ThiS is a small sulfur-carrier protein of thiamine biosynthesis, and the version studied here comes from Marinomonas piezotolerans.

Target sequence: MIRKLLQDHYSKPFSKEHAMQLSVNDELIQSEHNLLGDLIETVVPREQRVAVAVNQQIVPRSQWSKHVLKDNDRIDIFESIAGG

The binder is a nanobody with the starting sequence: QVQLVESGGGLVQAGGSLRLSCAASGFTSNNLIMAWYRQAPGKEREWVAAINSRGDSTRYADSVKGRFTISRDNAKNTVYLQMNSLKPEDTAVYYCNVIDFESIQHYTQYWGQGTQVTVSA

The predicted pose of the binder on its target:
């Protein structure tokens, strides 16, 4: 599920002038978002229960709206129940 | 009352194997992500491996892919970490972690006390 949304949203990564490169679940993407909360809203279905780590450190949901992403951050999204 | 009890740590030579176990009790939800973290001396604690509630989705840190396997036995509510081809760099305290999703917007994390893994050259 998250992988499909990554592919649907970030399938055309050629425009890079204002984007940062991120690794999301081992897929490199170019993101215009600089806040973790905005990225998660784009790539995670609203009903999906997830935990998120940035550079191997869990970021609590209460901090997502304030967490500033950096170029080359590694983001791991853990789904509680995997999609089909 | 939630409890996490880790076991299986110890001293092993490089190239050897260990299997860590973490028995979880007191959970009323079946919507748990179970994971292992580690903290080496002088370093920040880092995520190592995670497994979803059904056991059909796993993720690993790059440094352990191909060597470590996370699994779970839902009948025993226990998560395991099979560590093969151990390297001195794997020396750390390994912590069991459970994320209990109470709702879409809220979850609680639980941590074990840790078990020491020491890999000698």
């Amino acid at each position: 599920m998250i992988r499909k949304l990554l592919q649907d949203h970030y399938s055309k990564p050629f425009s890079k002038e204002h984007a940062m490169q991120l690794s999301v679940n081992d897929e490199l993407i170019q993101s215009e978002h600089n806040l973790l909360g905005d990225l998660i809203e784009t790539v995670v279905p609203r009903e999906q229960r997830v935990a998120v780590a940035v550079n191997q450190q869990i970021v609590p949901r209460s901090q997502w709206s304030k967490h500033v992403l950096k170029d080359n951050d590694r983001i791991d999204i853990f789904e509680s129940i995997a999609g089909g | 009352q939630v409890q996490l009890v880790e076991s299986g740590g110890g001293l092993v030579q490089a190239g050897g194997s260990l299997r860590l176990s973490c028995a979880a009790s007191g959970f009323t939800s079946n919507n748990l992500i179970m994971a292992w973290y580690r903290q080496a001396p002088g370093k920040e604690r880092e995520w190592v491996a995670a497994i979803n509630s059904r056991g059909d989705s796993t993720r690993y840190a790059d440094s352990v892919k191909g060597r470590f396997t996370i699994s779970r036995d839902n009948a025993k509510n226990t998560v395991y970490l099979q560590m093969n081809s151990l390297k001195p760099e794997d020396t750390a305290v390994y912590y069991c972690n459970v994320i209990d999703f109470e709702s879409i917007q809220h979850y609680t994390q639980y941590w074990g006390q840790g078990t020491q893994v020491t890999v000698s050259a």

Residues are numbered sequentially along each chain, not by an antibody scheme. The site on ThiS includes the strand residues Val50, Ala51 and Asp76 to Glu79, the helical Arg61, and loops bearing Asp26, Glu47, Arg49, Ile58 and Ser80. All structures and effects on binding described here are computed, not measured.

The first mutant combines R59K in CDR2 with F101N in CDR3, and predicted affinity falls. In the starting design, binder Arg59 forms salt bridges with target Asp26 and Asp76, while binder Phe101 rests against target Arg49, Val50, Ala51 and Ser80. The mutant has no reliable pose, and the loss cannot be assigned to either replacement.

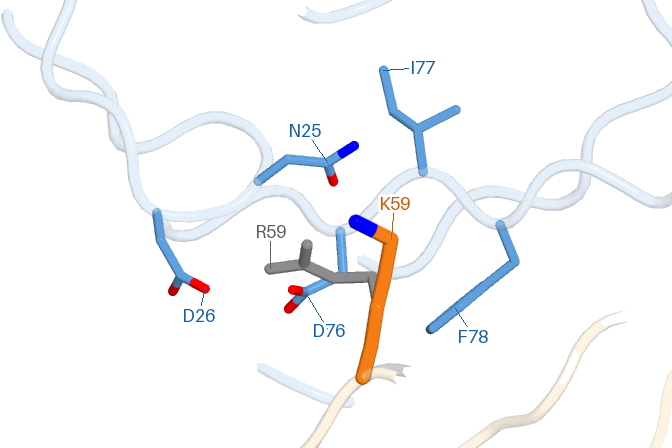
R59K near target Asp26, Asp76 and Phe78, with the mutant laid onto the earlier pose; old side chains are gray, new ones orange and target residues blue. Each close-up shows one of several predicted models, with close polar atoms joined by dashes; the discussion ignores those that don't recur across predictions.

I104P, in CDR3, leaves predicted affinity essentially unchanged. Proline lies against target Glu47 and Arg49 as isoleucine does, and the backbone hydrogen bond to target Arg61 survives. The position evidently tolerates a compact ring, but the starting design remains the current lead.

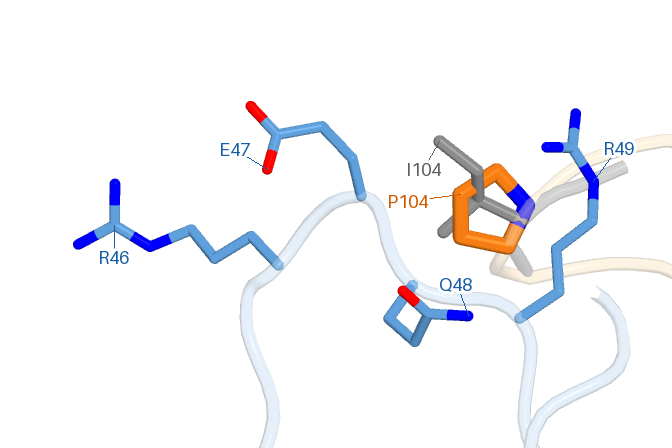
I104P beside target residues Arg46 to Arg49.

Pairing A50F in CDR2 with Q105Y in CDR3 also makes little difference to predicted affinity. Binder Phe50 adds target Ile58 to the Phe78 contact of alanine, and binder Tyr105 leans on target Arg61, which glutamine only grazes. Binder Glu46, however, loses its hydrogen bond to target Gln56. The gains and loss may cancel, and the pair is not kept.

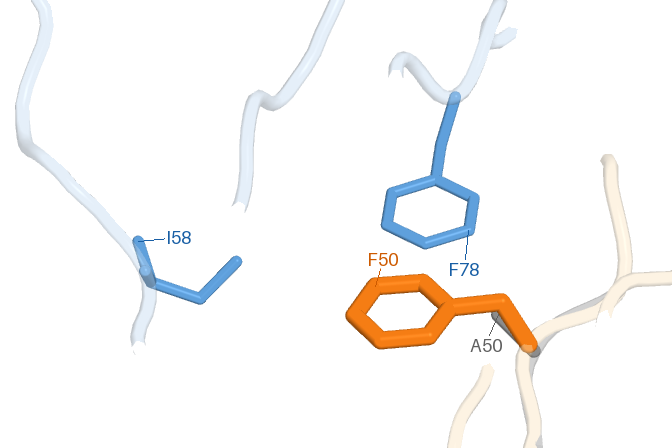
A50F with target Ile58 and Phe78.

F101D alone is predicted to destabilize the complex. No dependable pose remains, even though target Arg49 might seem a natural partner for aspartate. A short, charged side chain probably cannot replace the broad nonpolar surface that the ring presents to target Val50 and Ala51.

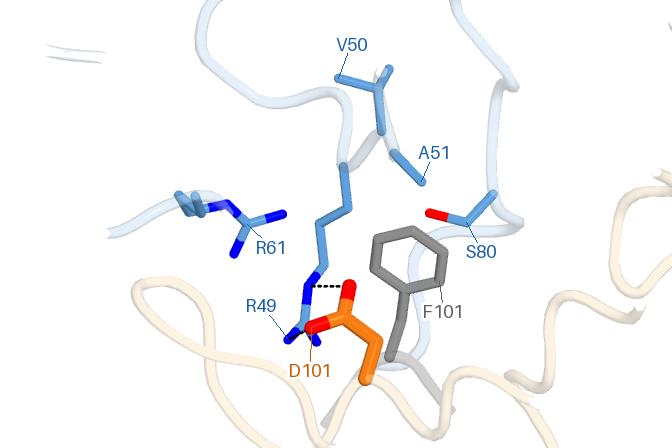
F101D among target Arg49, Val50, Ala51, Arg61 and Ser80.

With N31D in CDR1 and I104P together, predicted affinity rises. Binder Asp31 keeps the asparagine's hydrogen bond to target Ser80 and its contact with Ile81, and adds a salt bridge to target Arg49. Binder Pro104 preserves the contacts of isoleucine, while Phe101 slips off target Ala51. Since I104P alone is neutral, the new charge pair is the likely source of the gain. This mutant becomes the current lead.

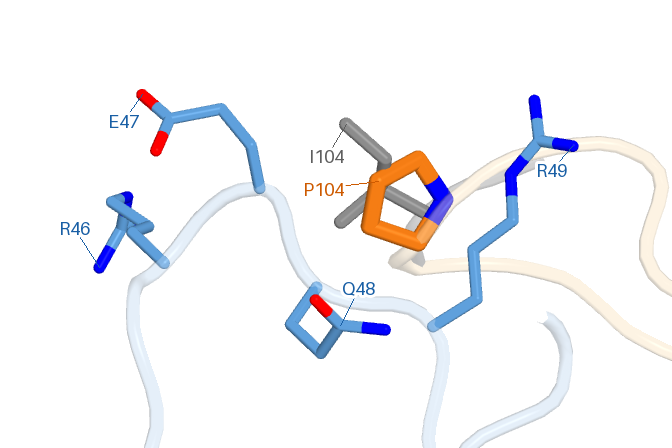
I104P next to target Arg46, Glu47, Gln48 and Arg49.

The next mutant carries D56T, F101Y and S103I, and predicted affinity falls steeply. In the current lead, binder Asp56 and Ser103 merely brush target Ala82 and Arg49, respectively, whereas Phe101 is well engaged. A hydroxyl on that ring may be hard to accommodate, but without a credible pose the cause stays uncertain.

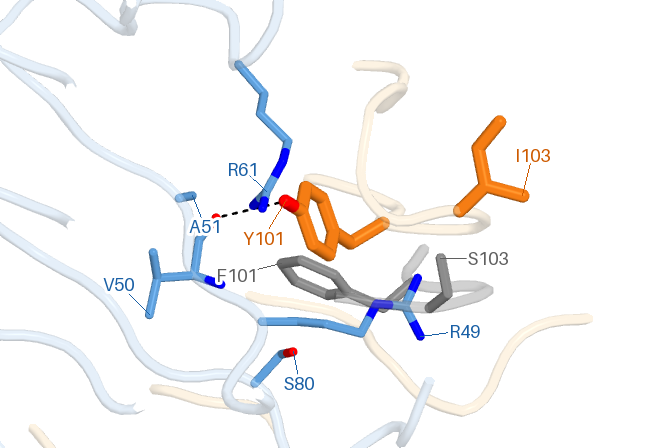
F101Y and S103I near target Arg49, Val50, Ala51 and Ser80.

Q105Y by itself lowers predicted affinity. Tyrosine makes only glancing contact with target Arg61, much like glutamine. Binder Phe101 and Tyr107 gain contact with target Ala51, and Tyr107 also with Ile58, but CDR1 pays: binder Asp31 leaves target Ile81, and binder Ile33 leaves target Glu79 and Ser80. The ring appears to redistribute contacts without securing a hold of its own.

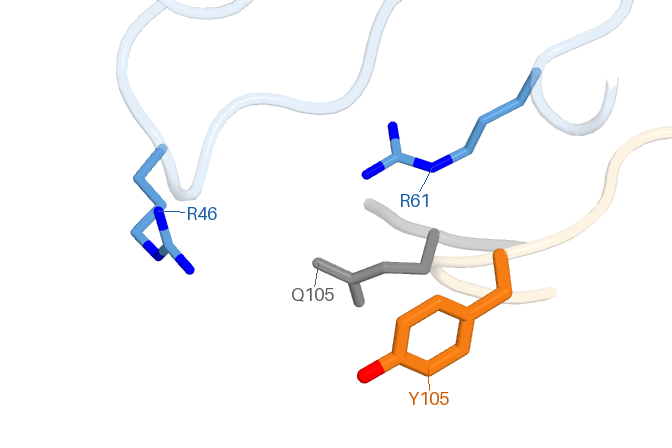
Q105Y with target Arg46 and Arg61.

Three CDR3 replacements, I99F, S103R and Y107R, are together predicted to destabilize the complex. Binder Phe99 makes firmer contact with target Ala51 than isoleucine does, but neither arginine finds a lasting partner. Despite new contacts around target Ser80 and Ile81, binder Ile33 loses target Glu79 and Ser80, and binder Tyr37 loses target Ile58. Repulsion may contribute, because the replaced residues border target Arg49 and Arg61.

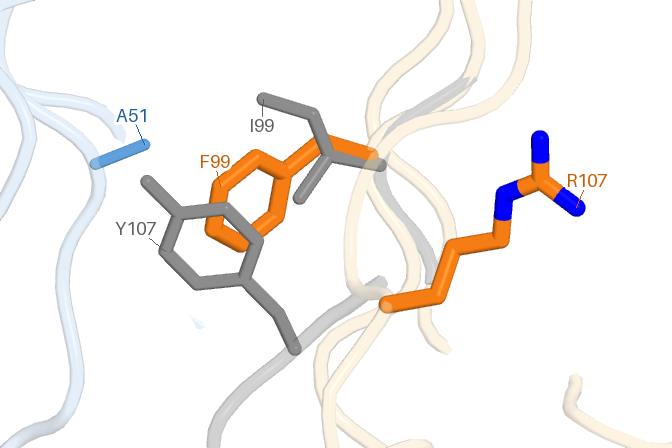
Y107R and I99F with target Ala51, the old binder laid onto the new pose.

A large fall in predicted affinity follows I33P, R59Q and Y107D. The mutant cannot be placed on the target with confidence. Proline removes the branched side chain that covers target Phe78, Glu79 and Ser80, and glutamine lacks the charge that pairs with target Asp26 and Asp76. Either could be costly, and the effect of binder Asp107 cannot be separated from theirs.

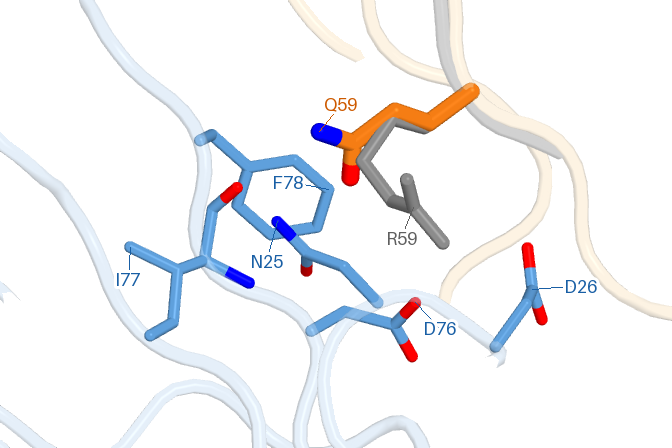
R59Q near target Asp26, Asp76 and Phe78, with the mutant laid onto the earlier pose.

When R59K is made alone, predicted affinity falls. Lysine still touches target Phe78 and forms a hydrogen bond to Asn25, but the salt bridges to target Asp26 and Asp76 disappear. In this setting, the broad guanidinium group of arginine seems better able to span the aspartates than the single amino group of lysine.

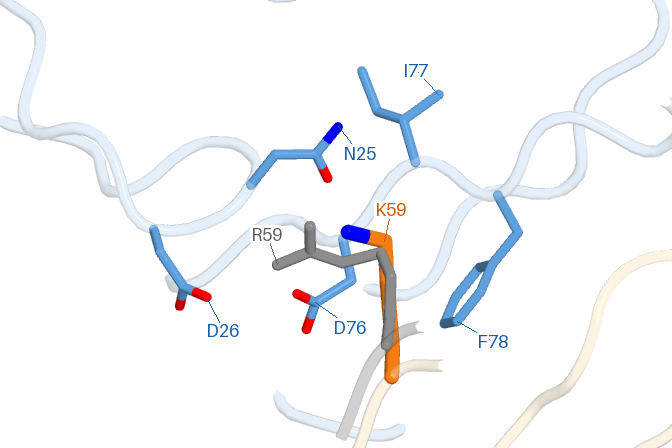
R59K with target Asn25, Asp26, Asp76 and Phe78.

F101M with S103T is predicted to destabilize the complex. Methionine retains target Arg49 and Val50 but not Ser80, and threonine loses serine's faint contact with target Arg49. Binder Asp31, Ile33 and Tyr37 each give up some packing too. A flexible chain may support the interface less well than a flat ring, although the two replacements are not tested apart.

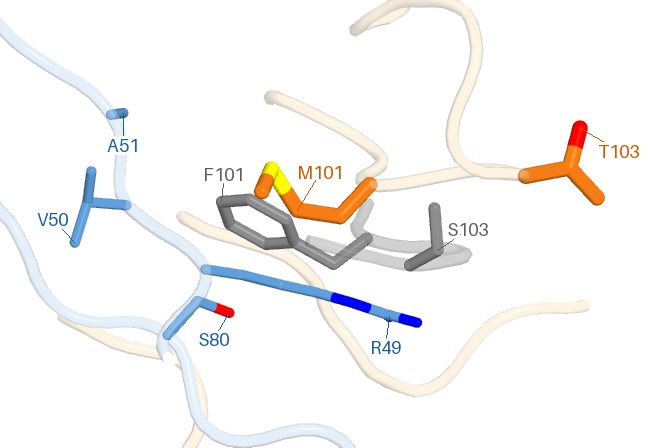
F101M and S103T near target Arg49, Val50, Ala51 and Ser80.

Predicted affinity also falls with D31N, E102D and P104E, and the pose becomes unreliable. The reversion at binder position 31 removes the charge that pairs with target Arg49, while binder Glu104 would put an acid beside target Glu47. Both are plausible liabilities. Binder Glu102 has little contact to lose.

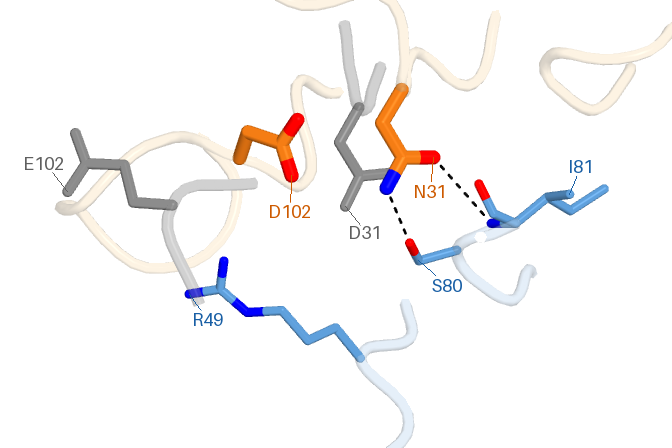
D31N and E102D near target Arg49, Ser80 and Ile81.

The combination of R59K, Q105Y and Y107E is predicted to stabilize the complex. Binder Tyr107 only skims target Val50 and Ile58 to Arg61, whereas Glu107 lies against target Arg61 and forms a salt bridge with it. Binder Lys59 now reaches target Asp26 and Asp76, and Tyr105 remains peripheral. Binder Asn52 gains target Phe78 and Ser80, although binder Trp47 leaves Phe78 and a few other contacts lapse.

R59K and Q105Y are each unfavorable alone, so the inference is that Y107E supplies the gain or changes how they fit. All three pass into the current lead.

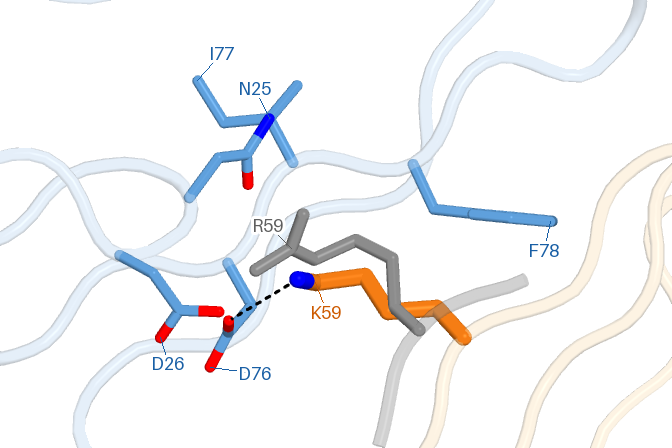
R59K beside target Asn25, Asp26, Asp76 and Phe78.

With R54L, P104E and E107Y, predicted affinity falls sharply. No convincing pose is found. Binder Arg54 has only a marginal contact with target Ile81, but the other replacements remove the salt bridge to target Arg61 and again bring an acid toward target Glu47. Poorer charge matching is a reasonable, unproven explanation.

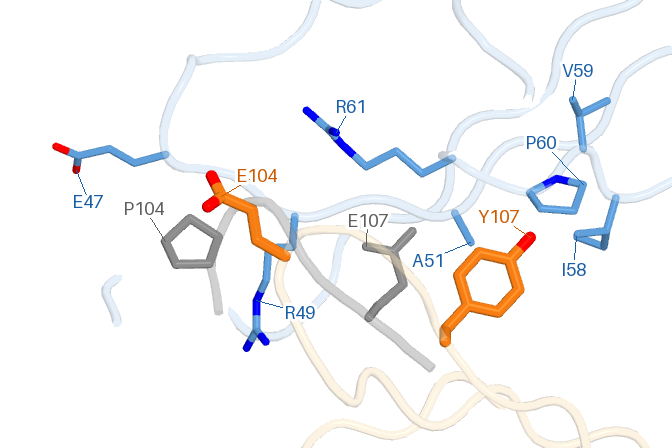
E107Y and P104E near target Glu47, Arg49, Ile58 and Arg61.

The conservative CDR1 replacement M34L raises predicted affinity. Neither side chain makes steady contact with the target, so the effect is presumably indirect, perhaps through the seating of the loop. Binder Asp31 gains packing against target Arg49, Ile33 against target Val50, and Ser57 against target Phe78. Hydrogen bonds from binder Ser53 to target Ser80 and from Pro104 to target Arg61 are lost. Leu34 joins the current lead.

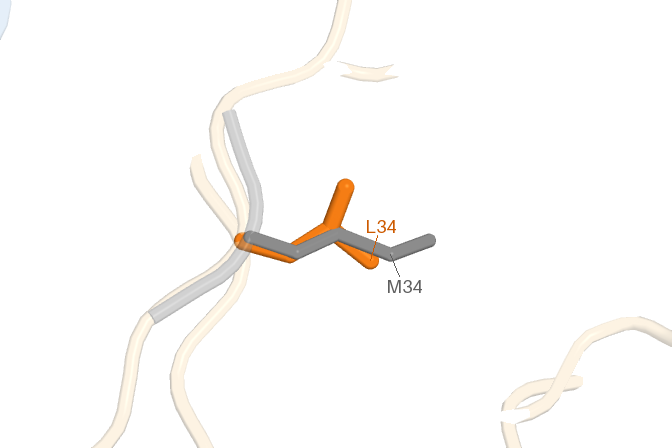
M34L, with no target residue close enough to be drawn.

Introducing S103Q, P104L and Y105V into CDR3 is predicted to destabilize the complex. None of the new residues holds on to the target. The hydrogen bond that binder Tyr105 makes to target Glu47 in the current lead is beyond valine, and the light contacts of Ser103 and Pro104 vanish. Binder Asp31 also loses its packing on target Arg49.

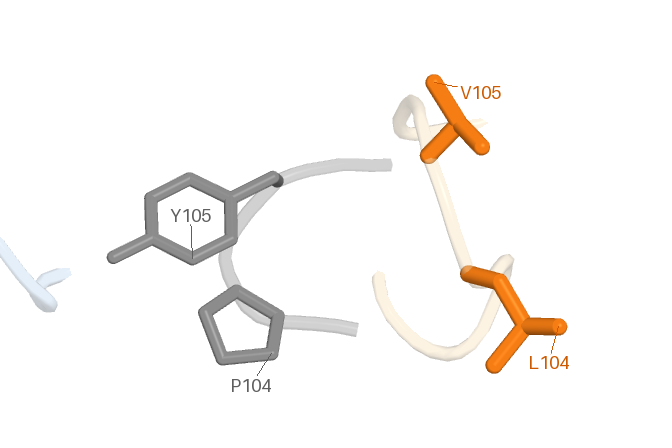
Y105V and P104L, with the old binder laid onto the new pose and no target residue close enough to be drawn.

For A50F, E102P and S103R, predicted affinity rises. Binder Phe50 touches target Ala51 as well as Phe78, plausibly filling space that alanine leaves open. Pro102 stays clear of the target and may stiffen the loop, while Arg103 only grazes target Arg49. Binder Trp111 gains target Ile58, and Tyr105 and Glu107 gain hydrogen bonds with target Arg61, though the Glu107 salt bridge is lost and Phe101 leaves target Val50 and Ser80. No single replacement can be credited, and all three enter the current lead.

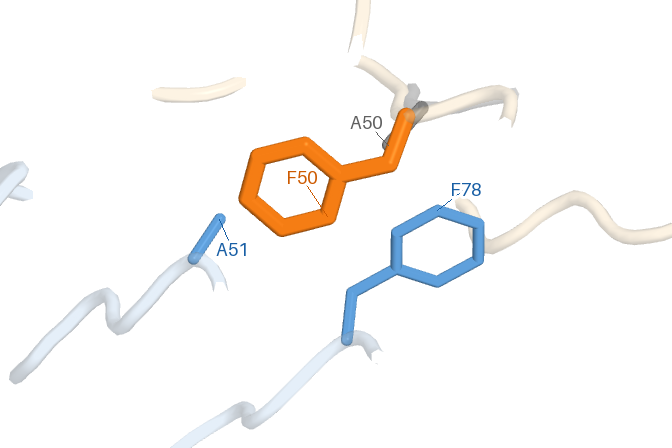
A50F with target Ala51 and Phe78.

I33F, D56E and T58H are predicted to destabilize the complex severely. Binder Ile33 by now nestles among target Val50, Ala51, Phe78, Glu79 and Ser80, whereas binder Asp56 and Thr58 lie at the fringe. A bulkier ring may not fit that space, but the mutant yields no trustworthy pose to confirm it.

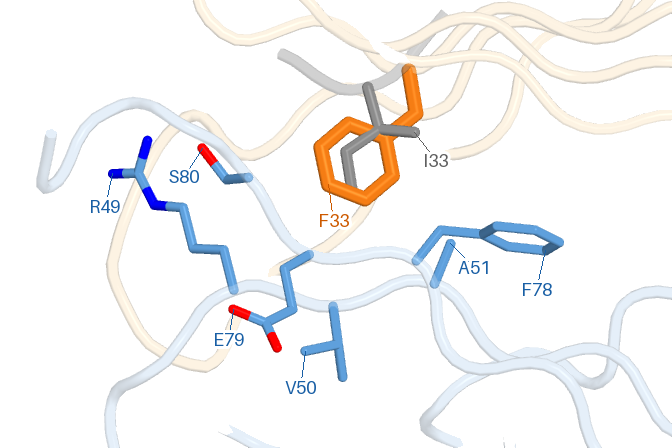
I33F among target Arg49 to Ala51 and Phe78 to Ser80.

T58D, K59R and F101D together bring a large fall in predicted affinity. Again the pose is lost. Aspartate removes the ring that rests on target Arg49, and F101D is already unfavorable alone, which makes it a likely contributor. Arginine at binder position 59 pairs well with target Asp76 in earlier designs, while the effect of binder Asp58 near target Phe78 is unresolved.

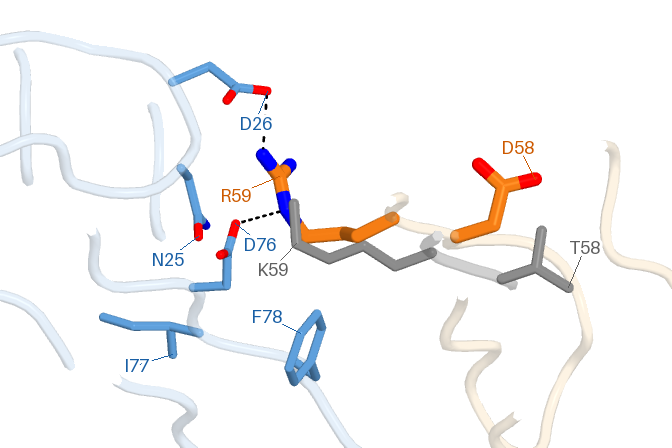
K59R and T58D near target Asp26, Asp76 and Phe78.

The best design overall carries N31D, M34L, A50F, R59K, E102P, S103R, I104P, Q105Y and Y107E. Its predicted affinity is far above that of the start, and its interface is modelled with confidence.

Final sequence: QVQLVESGGGLVQAGGSLRLSCAASGFTSNDLILAWYRQAPGKEREWVAFINSRGDSTKYADSVKGRFTISRDNAKNTVYLQMNSLKPEDTAVYYCNVIDFPRPYHETQYWGQGTQVTVSA

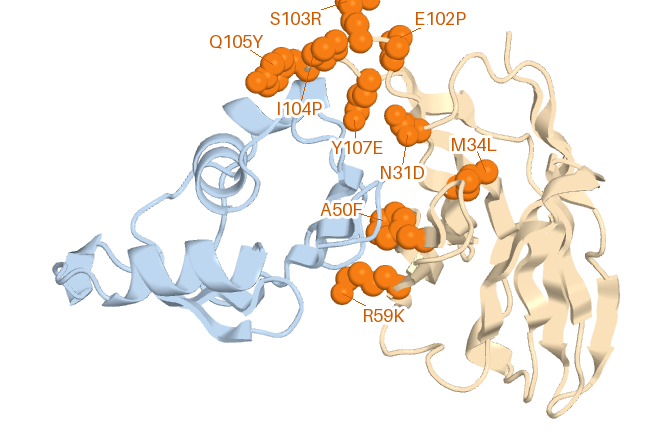
The final complex, with the target pale blue, the binder pale orange and side chains that differ from the start as orange spheres.

The predictions favor a binder that covers target Val50, Ala51 and Phe78 with nonpolar groups and matches the charges around them. Binder Ile33 and Phe50 serve that center, with Phe101 against target Arg49 and Leu34 helping indirectly. At the rim, the favored residues are an acid at binder position 31 for target Arg49, a base at 59 for target Asp76, and Tyr105 together with Glu107 for target Arg61. The framework contributes as well: binder Trp47 meets target Gln56, Tyr37 and Trp111 meet target Ile58, and Asp62 and Lys65 pair with target Arg74 and Asp26, respectively.

The predictions argue against replacing binder Phe101, most clearly with aspartate. On evidence from combined replacements only, they also disfavor proline or phenylalanine at binder position 33, a neutral residue at 59 and glutamate at 104. Lys59 and Tyr105 are favored only in company, so each is best judged together with the rest of the interface.